Scientist: The target is a DUF2200 domain-containing protein from Atopobiaceae.

Target sequence: MDGPAKRYVDLLAAKVERKGRSREELASVVQWFLGYAPEELCDERLEAVSFADWLDNAPAYNPAAALVSGKVCGIDVAAVEDPTMHRVRVLDKLVDELAKGRPLEKILRQG

Starting binder: ESEVFRRAKDLLRRRFPGNEYVDLAIELFEDFVRWFRRRRRRRARRRRRRRRRRRRRDAAIITQALPIVLNLLEDDDDDD

All structures and binding outcomes here are computed predictions, not measurements.

What happens in the first trial, L24D?

Colleague: It is predicted to be neutral, so the starting design remains the incumbent. In the binder's second helix, L24 packs against target R7 and L11. The shorter aspartate touches only L11, and binder E27 loses its salt bridge to R7. Leucine seems dispensable here.

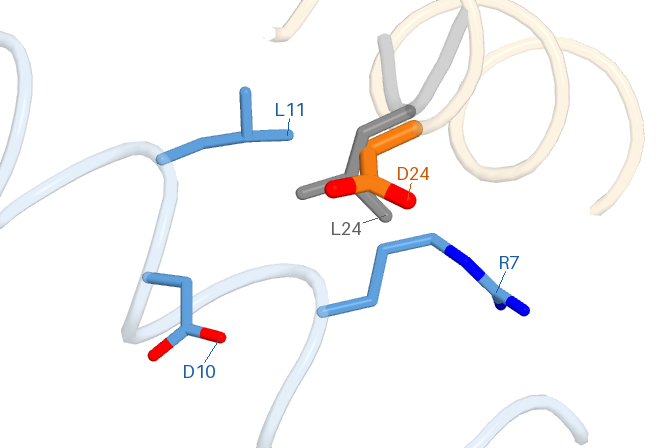
L24D near target R7, D10 and L11, with the old side chain gray, the new one orange and target residues blue. Only one of the repeated predictions is pictured each time, with dashes for its possible hydrogen bonds; the description keeps to bonds found in a majority of the models.

Scientist: How does I68L+D79Y fare?

Colleague: The pair is predicted to bind more weakly and is dropped. I68, in the third helix, rests on target M85, V88 and R89, whereas leucine meets V88 and D92. Tyrosine in the binder's tail reaches target K100. Leucine's different branching may fit less well, but either substitution could be responsible.

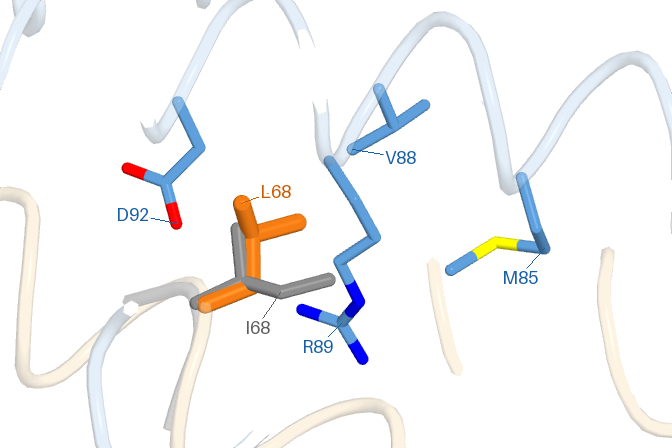
I68L with target M85, V88, R89 and D92.

Scientist: And W35F+I68T?

Colleague: No real change is predicted, and the incumbent stays. In the second helix, phenylalanine keeps tryptophan's contacts with target M1, T84 and M85, exchanging D82 for A52. Threonine gives up isoleucine's packing but hydrogen bonds to target R89. It branches close to the backbone, as isoleucine does, which may help it fit.

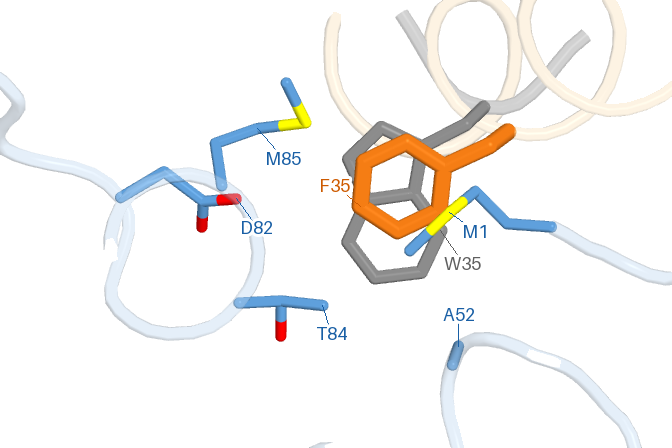
W35F with target M1, A52, D82, T84 and M85.

Scientist: What about L24E+W35F?

Colleague: This too is predicted to be neutral and is not kept. Glutamate retains leucine's contact with target L11 and forms a salt bridge with R7, which the shorter aspartate did not. F35 again lies against target T84 and M85, suggesting that a smaller aromatic ring can serve there.

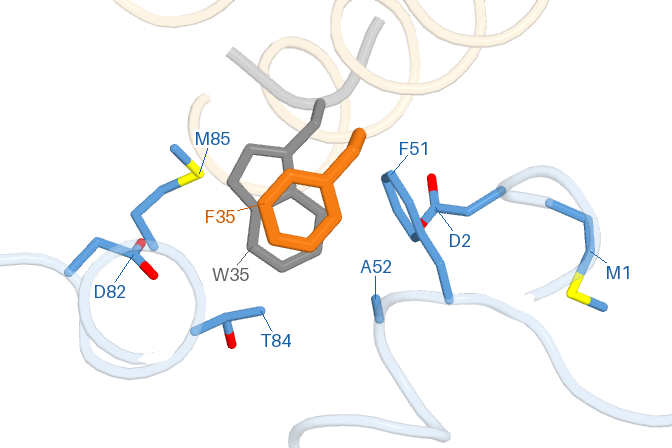
W35F with target M1, D2, F51, A52, D82, T84 and M85.

Scientist: What does D31N+P67S do?

Colleague: It is predicted to bind more tightly and becomes the incumbent. In the second helix, D31 has a salt bridge to target R7, a backbone hydrogen bond to M1 and contact with F51. The uncharged asparagine sits against target D2 and G3 instead. In the third helix, P67 only grazes target C73, while serine hydrogen bonds to R89. Removing a proline may also steady that helix, though neither substitution can be credited alone.

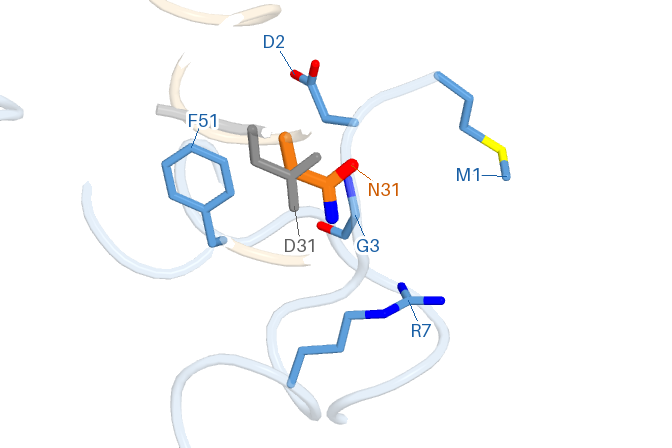
D31N with target M1, D2, G3, R7 and F51.

Scientist: Where does Y21K lead?

Colleague: To weaker predicted binding, so it is discarded. Y21, in the loop before the second helix, covers target L11 and A14. Lysine finds no lasting contact, and binder A25 also loses L11. This nonpolar patch probably suits a broad ring better than a flexible, charged chain.

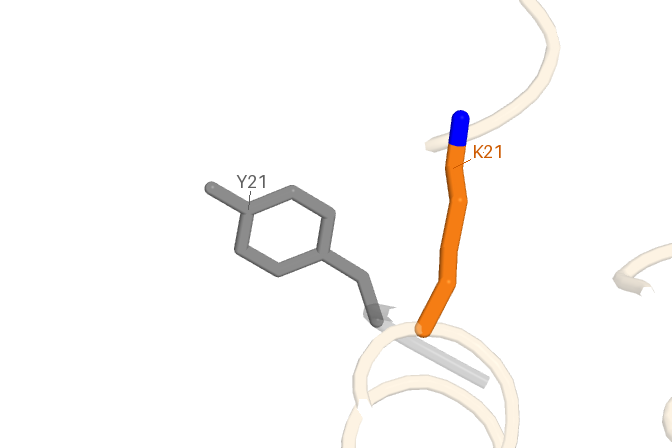
Y21K, with the old binder laid onto the new pose and no target residue close enough to draw.

Scientist: How about Q64A+N71K?

Colleague: That is predicted to be strongly deleterious and is rejected. Both positions lie in the third helix, where Q64 touches target M85, and N71 hydrogen bonds to K15 and rests against C73. The variant has no reliable placement on the target, so its contacts are unknown. Lysine beside target K15 could be repelled, but shortening Q64 may matter too.

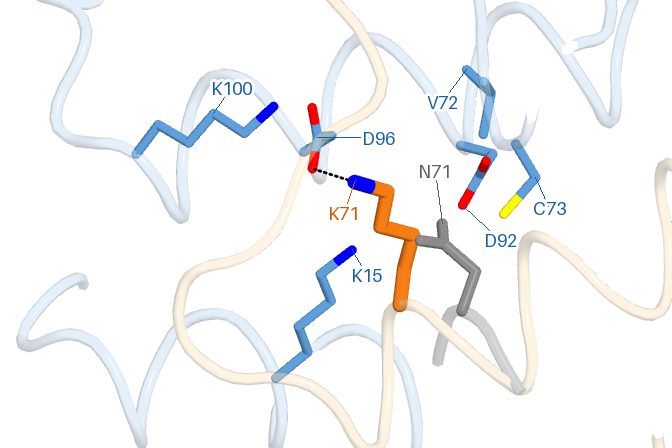
N71K with target K15, V72, C73, D92, D96 and K100.

Scientist: And D76P?

Colleague: The substitution is predicted to be beneficial, giving a new incumbent that also retains N31 and S67. Just past the third helix, aspartate merely brushes target K19. Proline settles against target D96, A99 and K100. Its rigid ring plausibly holds the tail against this surface, and it brings no negative charge toward D96.

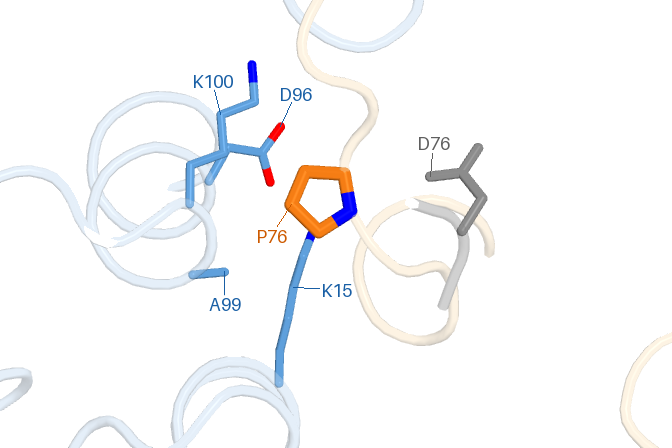
D76P with target K15, D96, A99 and K100, the old binder laid onto the new pose.

Scientist: What comes of L73I+P76W?

Colleague: Much weaker binding is predicted, so the incumbent holds. At the end of the third helix, L73 hydrogen bonds through its backbone to target R18. Isoleucine loses that bond and touches L11. Tryptophan abandons proline's patch and scarcely reaches target C73. Binder Y21 and A25 lose contacts too, suggesting a wider shift that either substitution might cause.

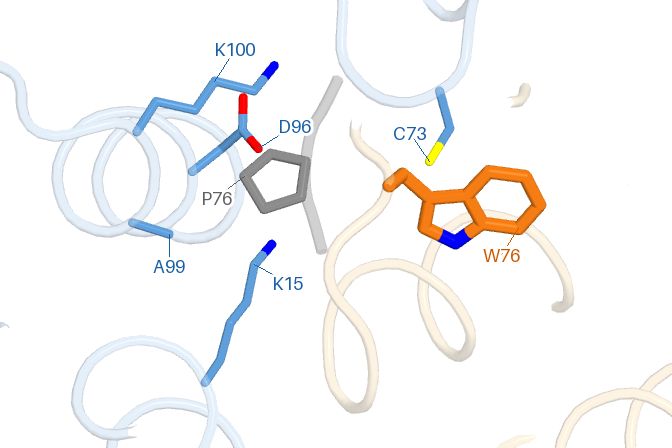
P76W with target K15, C73, D96, A99 and K100.

Scientist: What of A25M+L72F?

Colleague: It is predicted to bind far more weakly and is set aside. A25 in the second helix and L72 in the third both contact target L11. L72 also meets Y8 and L12, and its backbone bonds to R18. No dependable bound arrangement emerges for the variant. Enlarging both side chains may overcrowd the space around L11.

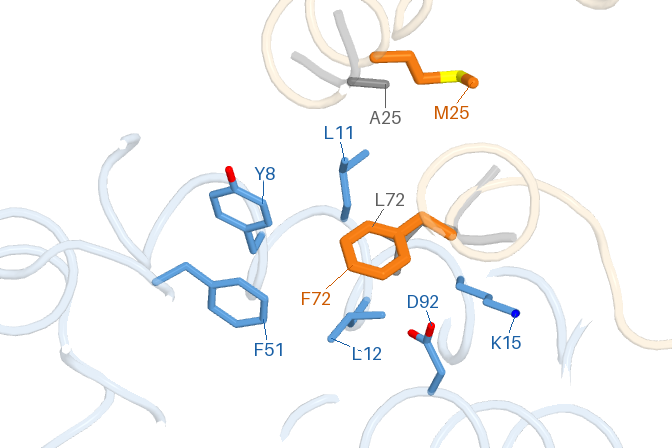
L72F and A25M with target Y8, L11, L12, K15, F51 and D92.

Scientist: How does D23R turn out?

Colleague: A large loss of affinity is predicted, and it is not kept. Neither side chain holds a contact with the target, so direct interactions don't explain this. Elsewhere, binder Y21 loses target A14, while A25 and L28 lose L11. Aspartate often stabilizes the beginning of a helix, so the effect may come through the shape of the second helix.

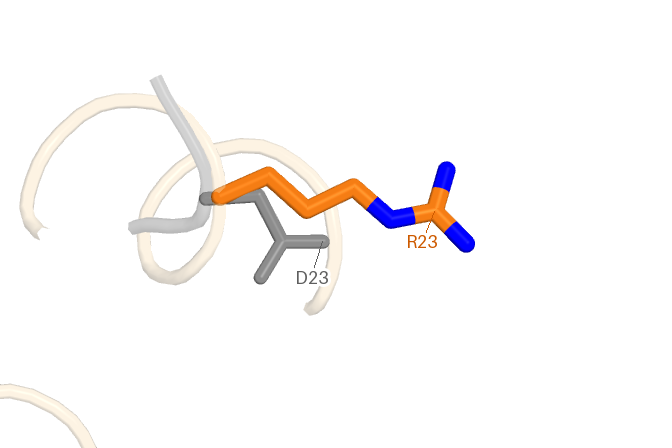
D23R, with the old binder laid onto the new pose and no target residue near enough to show.

Scientist: And I68L+L73F?

Colleague: The prediction is strongly deleterious, leaving the incumbent in place. L68 keeps target M85 but trades V88 for R89. F73 retains the backbone bond to target R18 and adds contact with L11, while binder A25 and L28 lose theirs. Both replacements for L73 reach L11, so they may displace the second helix, although neither appears without another substitution.

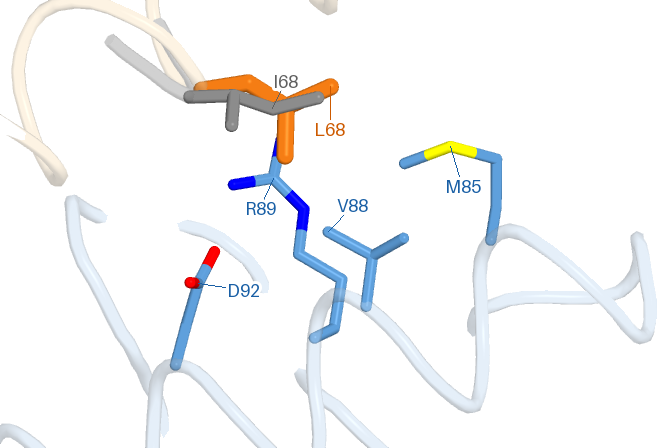
I68L with target M85, V88, R89 and D92.

Scientist: What happens with L24E+E27K?

Colleague: Tighter binding is predicted, and this becomes the incumbent. E24 exchanges leucine's packing for a salt bridge with target R7. A turn along the helix, K27 gives up glutamate's bridge to R7 but still lies against it, despite their like charges. Binder L28 gains contact with R7, and N31 hydrogen bonds to it, so the arginine may be better seated overall. L24E was neutral alongside W35F in an earlier background, so the gain may depend on the combination.

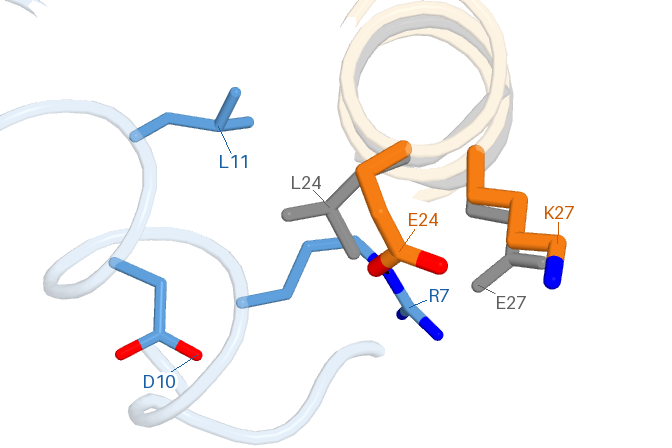
L24E and E27K with target R7, D10 and L11.

Scientist: What about R7E+F32M, changing the binder's own R7?

Colleague: It is predicted to be neutral and is not adopted. Position 7, in the first helix, stays clear of the target with either charge. In the second helix, F32 packs against target F51 and V88, while methionine meets Y8 and F51. A flexible nonpolar chain seems an adequate stand-in.

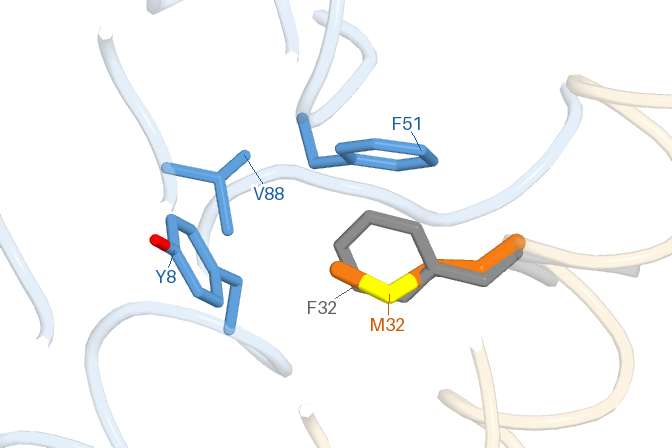
F32M with target Y8, F51 and V88.

Scientist: And F32Y?

Colleague: This variant is predicted to bind much more weakly and is dropped. Tyrosine leaves target F51 and V88 for M1, and binder N31 and W35 lose F51 as well. Since phenylalanine and methionine are both accommodated, the likely problem is placing a polar hydroxyl in a snug hydrophobic site.

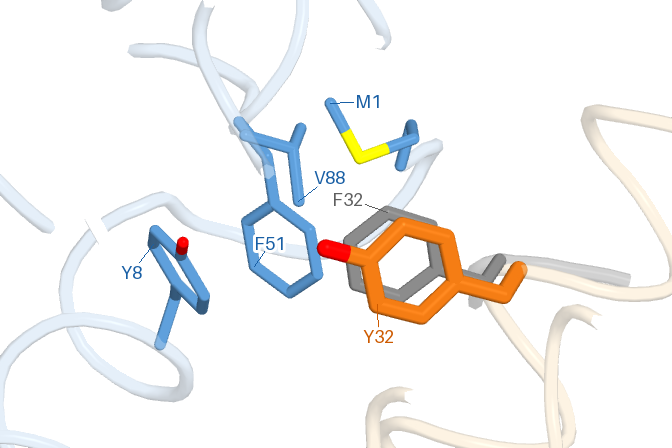
F32Y with target M1, Y8, F51 and V88.

Scientist: How does R34Q+D78N compare?

Colleague: Predicted binding is essentially unchanged, so the incumbent stands. R34, in the second helix, only skims target D2, and glutamine makes no persistent contact. In the tail, asparagine touches target K100 where aspartate had no steady partner. Both positions appear peripheral.

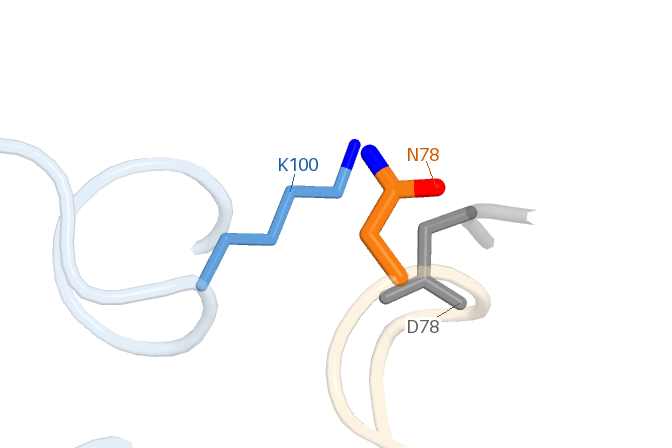
D78N with target K100.

Scientist: Which design is best overall?

Colleague: The one carrying L24E+E27K+D31N+P67S+D76P. It is predicted to bind far more tightly than the starting design, with a confidently modelled interface.

Final binder: ESEVFRRAKDLLRRRFPGNEYVDEAIKLFENFVRWFRRRRRRRARRRRRRRRRRRRRDAAIITQALSIVLNLLEDPDDDD

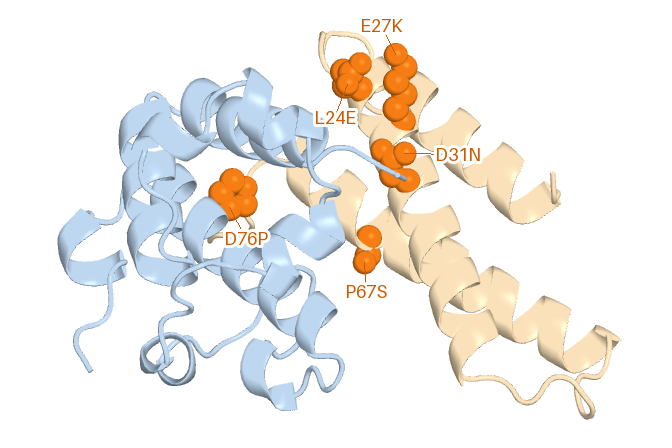
The whole final complex, with the target pale blue, the binder pale orange and side chains that differ from the start as orange spheres.

Scientist: What does this target want from a binder?

Colleague: The predictions favor a nonpolar core supplied mainly by the second and third helices. Binder Y21, A25, L28 and L72 surround target L11, while F32, W35, F36 and I68 cover the patch formed by target F51, M85 and V88. Position 21 suits an aromatic ring, 32 takes phenylalanine or methionine, and 35 takes tryptophan or phenylalanine. At 68, isoleucine or threonine appears preferable to leucine.

Around that core, the favored design places E24, K27 and N31 at target R7, S67 at R89, and N71 at K15. The backbone of L72 and L73 bonds to target R18, and binder arginines pair with target D2 and D82. A compact proline at 76 rests beside target A99, and D23 is worth keeping despite making no contact.

The predictions argue against lysine at 21, arginine at 23 and tyrosine at 32. With less certainty, because these come in pairs, they also disfavor added bulk at 25, 72 or 76, replacing L73, and combining alanine at 64 with lysine at 71.